Changing an antibody Fv against an Enterobacterales repressor

The surface this antibody Fv covers on its target, a repressor from Enterobacterales, is made of short helical stretches and their adjoining loops. It offers aromatic and aliphatic side chains, exposed backbone, and positive charge from lysine and arginine.

Target sequence: MYKEDAIKFFGSKSKLAAAANVSRPSVTRWGKIIPKLRAMELAALTNGALQYEAGLYAAQDNGGTEEELNHENQSSD

Starting Fv: VH: EVQLLESGGGLVQPGGSLRLSCAASGFTFDDYDMNWVRQAPGKGLEWVSSINSDEGPTYYADSLKGRFTISRDNSKNTLYLQMNSLRAEDTAVYYCAREDSLSLDIWGQGTLVTVSS VL: QSVLTQPPSASGTPGQRVTISCTGTSSDVGIINFISWYQQLPGTAPKLLIYGVNNRPSGVPNRFSGSKSGTSASLAISGLRSEDFADYYCGTLIFVTQAMVFGGGTRLEIK

Predicted starting complex, target first:
């Protein structure tokens, strides 16, 4: 799930943060791709209108990708 | 304290225009999407328009497109609604509302617009 | 035709529990997952009671609660008080259009 697509779907960064139950600074710290757990939750909440795309997260199997998956903030949010 | 205060309502003839203002205080206005919601006498709530926090995208109820224009001035902490070509069915209390958590968490007290001959 | 349908009225006696329903009829995705509830006391502006189905803003008593099932959301008010006489609206954001929509409102009478 691309962060830019989710922002466009919800209408703003603030709306995405609210839907994902995280702070706005957490959304800002996300990279190009939304963290896997949040992407799965958002896909479920939107009944699949935002797609969780498993292929975007497969790179964590040492497949070697140019775009690292964003890790959620190590600190509790 | 967090406050929204609407002004600019009044009596206007059909086909006339009014500009509503909403003064925000007690919070960082630039961080919030803002909305106008109206309520005709004895009726329910009707969403009118919204504007994103960055003075960017605007959205309107389908029945109002082309007649109303939402805007904001973040340097003045003020939301606006320009209403043109007013009709009797536009008679309502107009509320300014702050959007947070996909809901309208702070409301003004409203300003009455009466469209009558 | 409203996207969100509420009964026009409800009633209860002091100390009782009442529920107010809000039923979605739209094919818009996730509409019930993001329901909010508003209380409007006579002659006043609406006030947010519940957001995101079941979350209470700070200052809202825990006798107000929300839930969902299927295409419906519910506001529950326990320990009814005379001050709960108000109109209650459900609302949600339709993400496809960015339009906020409200139910028709439910007037709660306290006997």
């Amino acid at each position: 799930m691309y962060k830019e697509d989710a922002i466009k779907f919800f209408g703003s960064k603030s709306k995405l943060a609210a839907a994902a139950n995280v702070s706005r600074p957490s959304v800002t710290r996300w990279g190009k791709i939304i963290p896997k757990l949040r992407a799965m939750e958002l896909a479920a909440l939107t009944n699949g209108a935002l797609q969780y795309e498993a292929g975007l997260y497969a790179a964590q199997d040492n497949g070697g990708t140019e775009e690292e998956l964003n890790h959620e903030n190590q600190s509790s949010d | 304290e967090v406050q929204l205060l609407e002004s600019g309502g009044g009596l206007v003839q059909p086909g006339g225009s009014l500009r509503l203002s909403c003064a925000a205080s007690g919070f960082t206005f630039d961080d919030y999407d803002m909305n106008w919601v109206r309520q005709a006498p004895g009726k329910g709530l009707e969403w009118v328009s919204s504007i994103n926090s960055d003075e960017g995208p605007t959205y309107y109820a389908d029945s109002l497109k082309g007649r109303f224009t939402i805007s904001r001035d973040n340097s003045k902490n003020t939301l606006y609604l320009q209403m043109n070509s007013l009709r009797a069915e536009d008679t309502a209390v107009y509320y300014c509302a702050r959007e947070d958590s996909l809901s309208l968490d702070i409301w003004g007290q409203g300003t009455l617009v009466t469209v009558s001959s | 035709q409203s996207v969100l349908t509420q009964p026009p009225s409800a009633s209860g006696t002091p100390g009782q529990r009442v529920t107010i329903s809000c039923t979605g009829t739209s094919s818009d995705v996730g509409i019930i997952n993001f329901i909010s509830w508003y209380q409007q006391l006579p002659g006043t502006a609406p006030k947010l009671l519940i957001y995101g189905v079941n979350n209470r803003p700070s200052g809202v008593p825990n006798r107000f609660s929300g839930s969902k099932s299927g295409t419906s959301a519910s506001l529950a008010i326990s320990g009814l008080r005379s001050e709960d006489f108000a109109d209650y609206y459900c609302g949600t954001l339709i993400f496809v259009t960015q339009a906020m929509v409200f139910g028709g409102g439910t007037r709660l009478e306290i006997k």

All structures and effects here are computed predictions, not measurements, so real binding may differ. Numbering runs sequentially along each chain, and residues without a heavy-chain or light-chain label belong to the target.

At the start, heavy-chain D33 and E99 form salt bridges with K15, and heavy-chain D31 pairs with R24. The light chain covers F9, F10 and the area around L45. Each candidate is built on and compared with the best design so far, which I call the reference.

Candidate 1 is light-chain V29S/G30N/F95Y. The original valine rests on T46 and A49, the glycine grazes L45 and N47, and the phenylalanine lies against F9 and F10. This variant is predicted to associate less readily than the reference and is dropped. Asparagine reaches T46, but serine only brushes N47 and tyrosine keeps F9 without F10. Lost hydrophobic packing is a plausible cause, though no single change can be blamed.

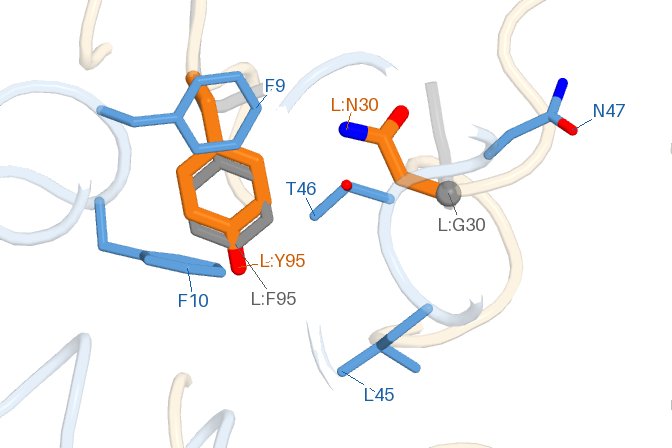
Light-chain F95Y and G30N near F9, F10, L45, T46 and N47, with old side chains gray, new ones orange and target residues blue. In every panel, a dashed line is a polar contact in that particular model; the text goes by what most predictions agree on, which may be fewer bonds.

Candidate 2 is light-chain F95L, which changes only that phenylalanine beside F9 and F10. Here's the takeaway: predicted binding deteriorates, so the reference stays. Leucine still touches both rings, but heavy-chain L102 and light-chain F34 lose contact with A19. A flat ring may seat the Fv better than a branched side chain does.

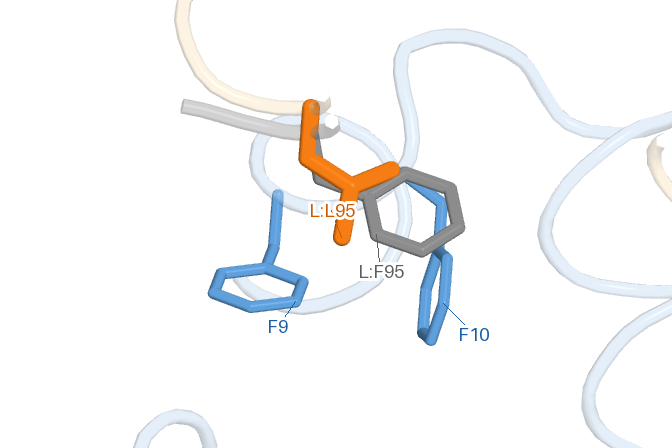
Light-chain F95L beside target F9 and F10.

Candidate 3 is light-chain N33T. The asparagine sits against L45 and hydrogen-bonds to its backbone. The variant is modelled as about an equally effective binder and is not adopted. Threonine keeps the packing without the hydrogen bond, suggesting that this bond adds little.

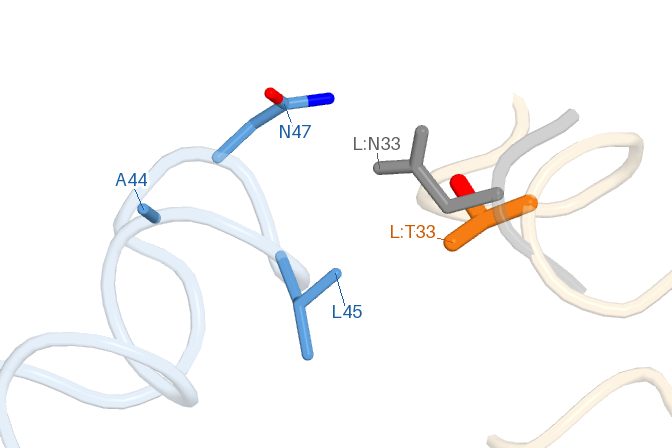
Light-chain N33T with target A44, L45 and N47.

Candidate 4 is light-chain G30V, at the glycine that skims L45 and N47. What this does to predicted binding is strengthen it, and the candidate becomes the reference. Valine makes no lasting contact with the target, so contacts don't explain the gain. Replacing a flexible glycine might steady CDR-L1.

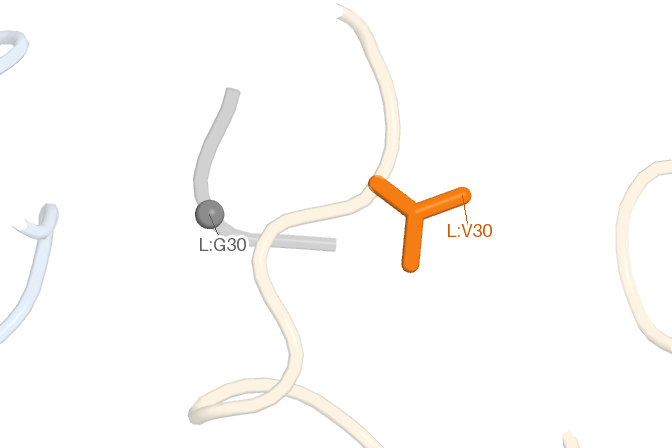
Light-chain G30V, with the old binder laid onto the new pose and no target residue close enough to draw.

Candidate 5 is heavy-chain L102W. This CDR-H3 leucine lies on the helix face formed by K15, A18 and A19. The variant is expected to associate far less readily and is discarded. Tryptophan keeps those contacts and adds F10, but light-chain Q98 loses its hydrogen bond to the F10 backbone. The bulky indole may fit only by disturbing its neighbours.

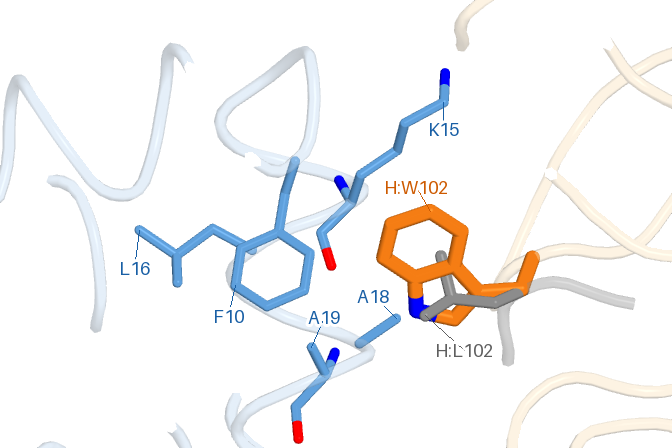
Heavy-chain L102W among target F10, K15, L16, A18 and A19.

Candidate 6 is heavy-chain S53L/P57K, in CDR-H2. The serine scarcely reaches S14 and R24, and the proline has no stable target contact. The takeaway is that computed binding improves, and both changes carry forward. Leucine now rests against S14 and R24, while lysine finds no steady partner. The added packing is the visible explanation, but removing proline could also affect the loop.

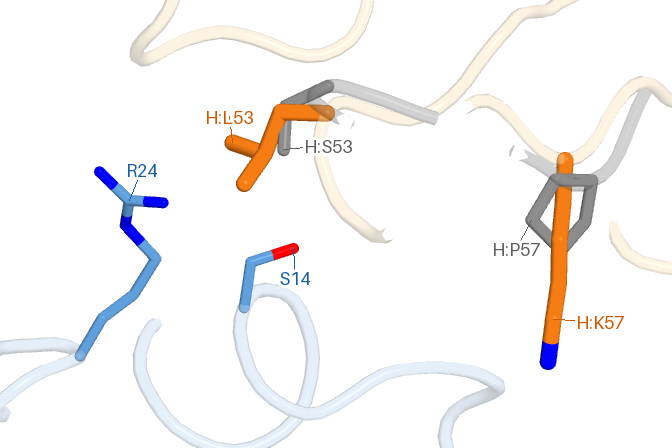
Heavy-chain S53L/P57K with target S14 and R24.

Candidate 7 combines heavy-chain E99D/L102F with light-chain I31M. The glutamate pairs with K15, the leucine covers K15, A18 and A19, and the isoleucine contacts F9 and T46. The result is a far weaker predicted binder, so the reference stands. Aspartate retains the salt bridge and phenylalanine adds F10, but methionine loses the isoleucine's contacts. Light-chain Q98 also loses its bond to the F10 backbone. The light-chain losses or the shorter acid could be responsible, and the phenylalanine can't be judged separately.

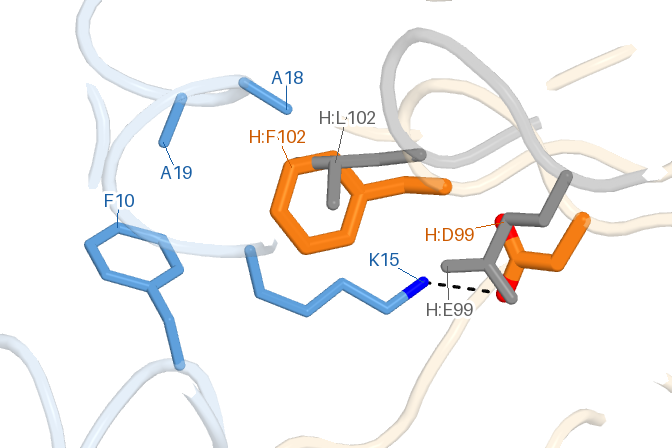
Heavy-chain E99D/L102F near target F10, K15, A18 and A19.

Candidate 8 is heavy-chain D54Y/E99Y plus light-chain N33Y. The aspartate hydrogen-bonds to S12 and S14, the glutamate bridges to K15, and the asparagine bonds to the L45 backbone. Together the changes greatly weaken modelled binding, and none is kept. The complex can't be placed reliably, so there are no new contacts to read. Trading these polar partners for large rings probably costs both charge pairing and fit.

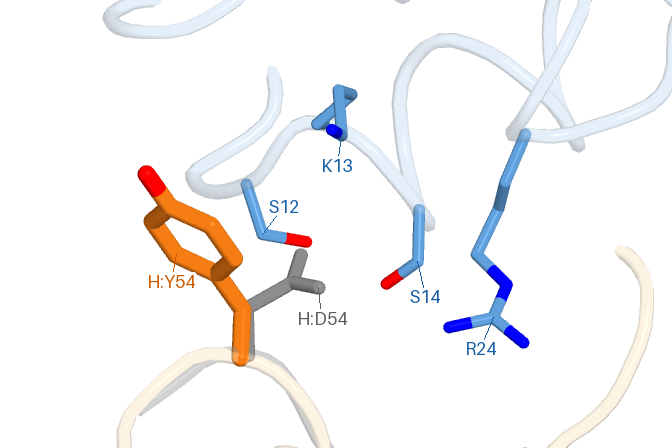
Heavy-chain D54Y, laid onto the earlier design's pose, with target S12, K13, S14 and R24.

Candidate 9 is heavy-chain L53M with light-chain F34Q/L93D. In that order, the old residues touch S14 and R24; F10, L45 and T46; and K15. This variant is predicted to associate much less readily and is set aside. Methionine preserves its position's contacts, but glutamine holds only L45 and aspartate hardly reaches K15. The light-chain Q98 bond to F10 goes too. My reading is that these light-chain positions need nonpolar bulk, even next to a lysine.

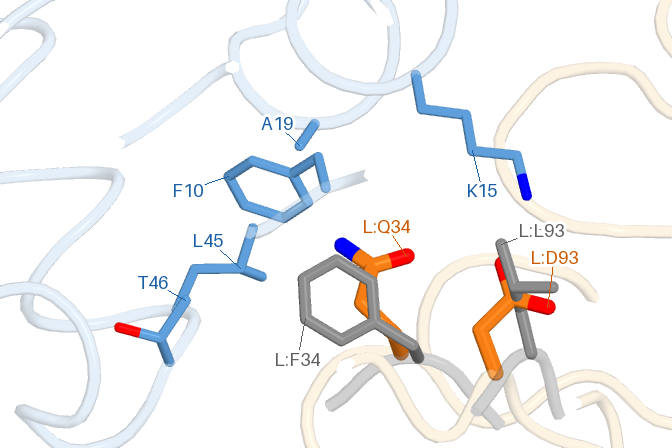
Light-chain F34Q/L93D with target F10, K15, A19, L45 and T46.

Candidate 10 is heavy-chain D31E, lengthening an acid that forms a salt bridge with R24. Here predicted binding holds roughly steady, and the reference is unchanged. Glutamate makes only glancing contact with R24, so that salt bridge appears dispensable.

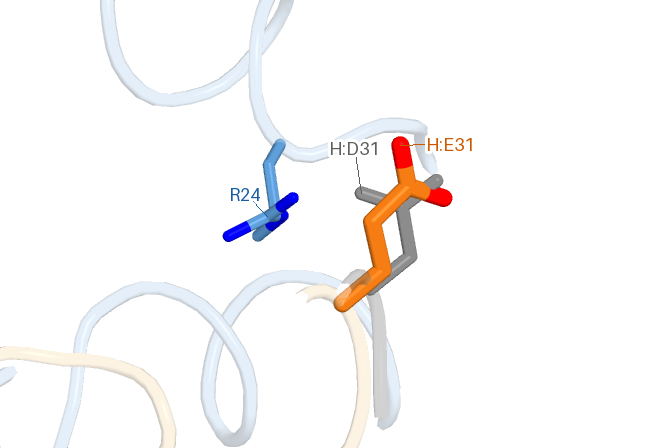
Heavy-chain D31E beside target R24.

Candidate 11 is heavy-chain D31T/L102Y, replacing the same R24 partner and the leucine over K15, A18 and A19. As a variant of the reference, it is a much weaker binder in the model and is dropped. Threonine has no persistent contact. Tyrosine gains F10 and a hydrogen bond to the K15 backbone but gives up A18, while light-chain F34 loses F10. Given candidate 10, I suspect the tyrosine's hydroxyl suits this nonpolar patch poorly, although neither change is isolated.

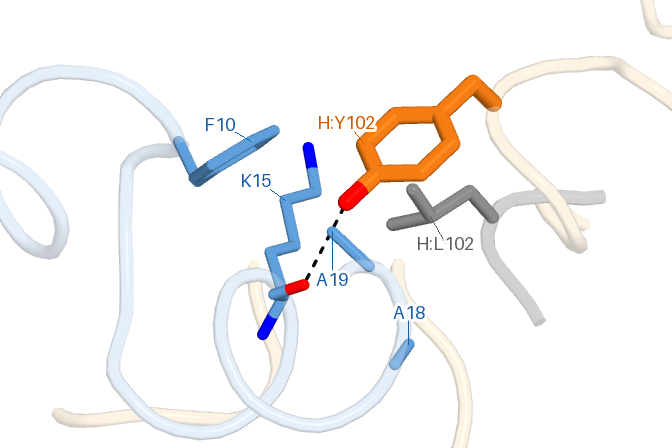
Heavy-chain L102Y with target F10, K15, A18 and A19.

Candidate 12 is heavy-chain E99Y/L102E, changing the glutamate paired with K15 and the leucine on K15, A18 and A19. The effect is to weaken predicted binding sharply, so neither is retained. Tyrosine leans on K15 with no charge to offer, and the new glutamate touches only A18. The pose shifts, and light-chain I31 leaves F9 and T46. The relocated acid apparently can't replace the original salt bridge and sits badly on a hydrophobic surface.

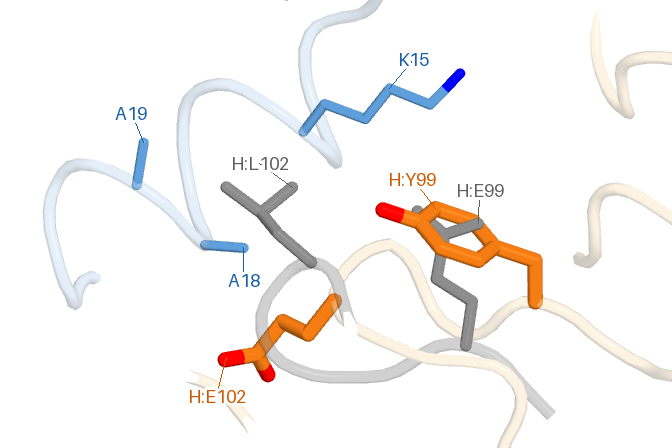
Heavy-chain E99Y/L102E near target K15, A18 and A19.

Candidate 13 is heavy-chain N52Y/L102F with light-chain M100W. The asparagine just brushes S12, the leucine again covers K15, A18 and A19, and the methionine has no steady target contact. This variant is expected to associate more readily and becomes the reference. Tyrosine lies against G11 and K15, and phenylalanine adds F10 to the leucine's contacts. Tryptophan makes no stable contact with the target. Nearby, heavy-chain D54 gains a salt bridge with R24, and heavy-chain K57 bonds to the G11 backbone. Fuller enclosure of K15 may explain the gain, but credit belongs to the set, especially as the same phenylalanine appears in candidate 7.

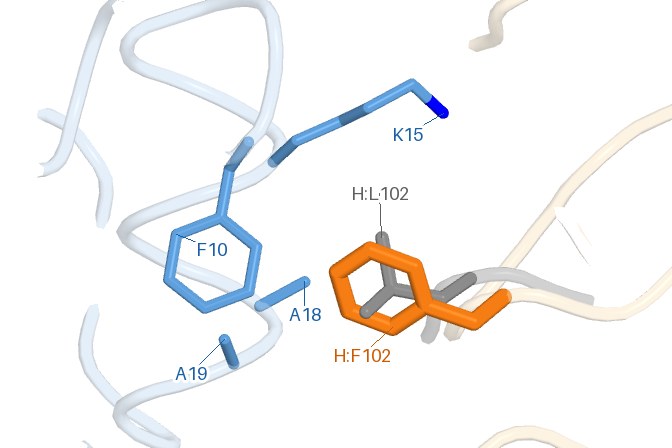
Heavy-chain L102F with target F10, K15, A18 and A19.

Candidate 14 is heavy-chain D33F with light-chain I32V/F95Y. The aspartate pairs with K15, the isoleucine grazes N47, and the phenylalanine meets F9 and F10. The takeaway is that computed binding deteriorates badly, leaving the reference in place. No trustworthy pose emerges, so contacts can't settle why. Putting a ring in place of an acid beside K15 is a likely contributor.

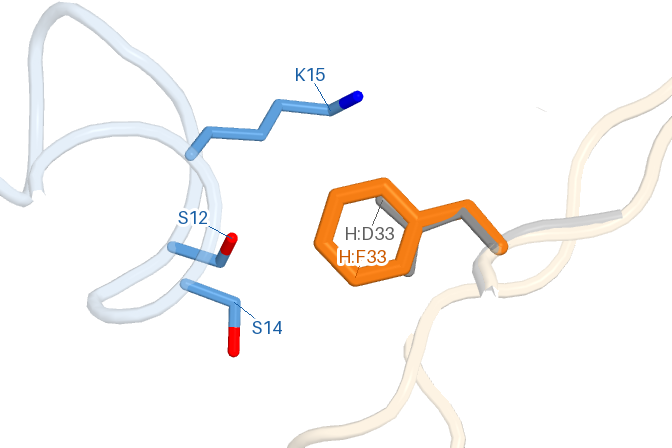
Heavy-chain D33F, laid onto the earlier design's pose, with target S12, S14 and K15.

Candidate 15 is heavy-chain D33E with light-chain F95V, again changing the K15 partner and the ring on F9 and F10. It is a far weaker predicted binder and is not kept. Glutamate preserves the salt bridge and bonds to S12, but heavy-chain L53 and D54 lose contacts with S14. Valine reaches only F9. The longer acid may displace CDR-H2 while the small valine leaves F10 less covered.

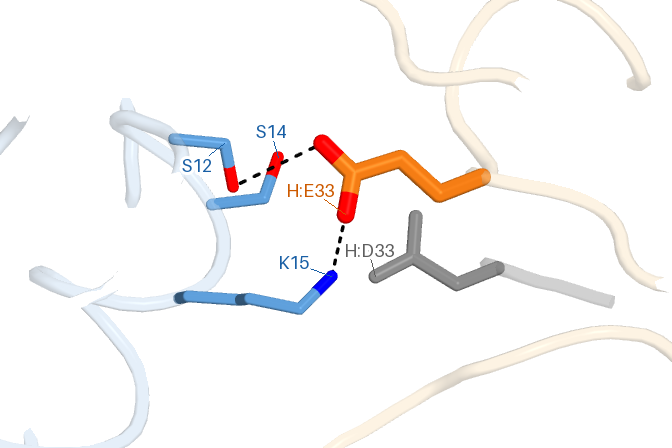
Heavy-chain D33E with target S12, S14 and K15.

Candidate 16 is light-chain F95L, replacing the ring against F9 and F10 in the current reference. What it does to modelled binding is weaken it, so phenylalanine stays. Leucine retains both contacts, but heavy-chain Y52 and K57 lose their hold on G11. As in candidate 2, the losses appear elsewhere, which suggests that this ring helps position the whole Fv.

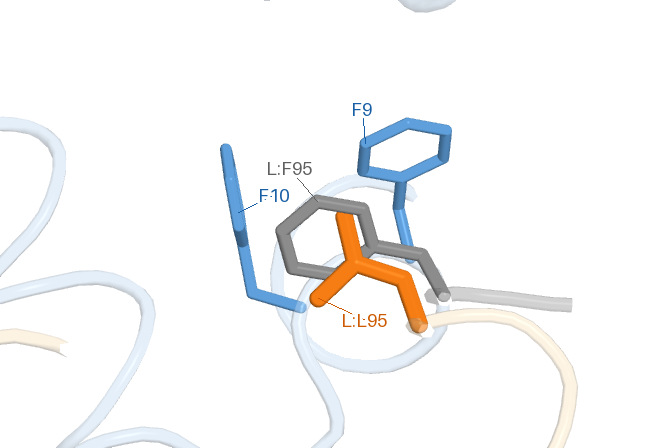
Light-chain F95L next to target F9 and F10.

The best design overall is candidate 13, carrying heavy-chain N52Y/S53L/P57K/L102F and light-chain G30V/M100W. It is predicted to bind far better than the starting Fv, and its interface is modelled with confidence.

Final Fv: VH: EVQLLESGGGLVQPGGSLRLSCAASGFTFDDYDMNWVRQAPGKGLEWVSSIYLDEGKTYYADSLKGRFTISRDNSKNTLYLQMNSLRAEDTAVYYCAREDSFSLDIWGQGTLVTVSS VL: QSVLTQPPSASGTPGQRVTISCTGTSSDVVIINFISWYQQLPGTAPKLLIYGVNNRPSGVPNRFSGSKSGTSASLAISGLRSEDFADYYCGTLIFVTQAWVFGGGTRLEIK

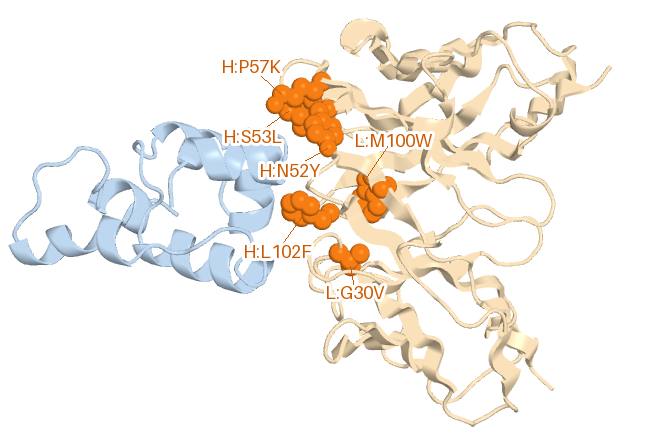
The whole final complex, with the target pale blue, the binder pale orange and side chains that differ from the start as orange spheres.

So what does this target want? The predictions favor surrounding K15 with both charge and packing: heavy-chain D33 and E99 supply the acids, while heavy-chain Y52 and F102 and light-chain L93 lie against the lysine. Around F9, F10, L45 and T46 they favor hydrophobic residues, namely light-chain I31, F34 and F95, with the most direct evidence for the last. Heavy-chain D54 provides a short acid for S12, S14 and R24, beside the nonpolar heavy-chain L53. Light-chain Q98 offers an amide to the F9 and F10 backbone, and valine is preferred over glycine at light-chain 30 despite having no steady contact.

The predictions argue against tryptophan at heavy-chain 102 and leucine at light-chain 95. With less certainty, because the changes come in groups, they also disfavor removing or resizing the acids at K15 and putting polar side chains at heavy-chain 102 or light-chain 34 and 93.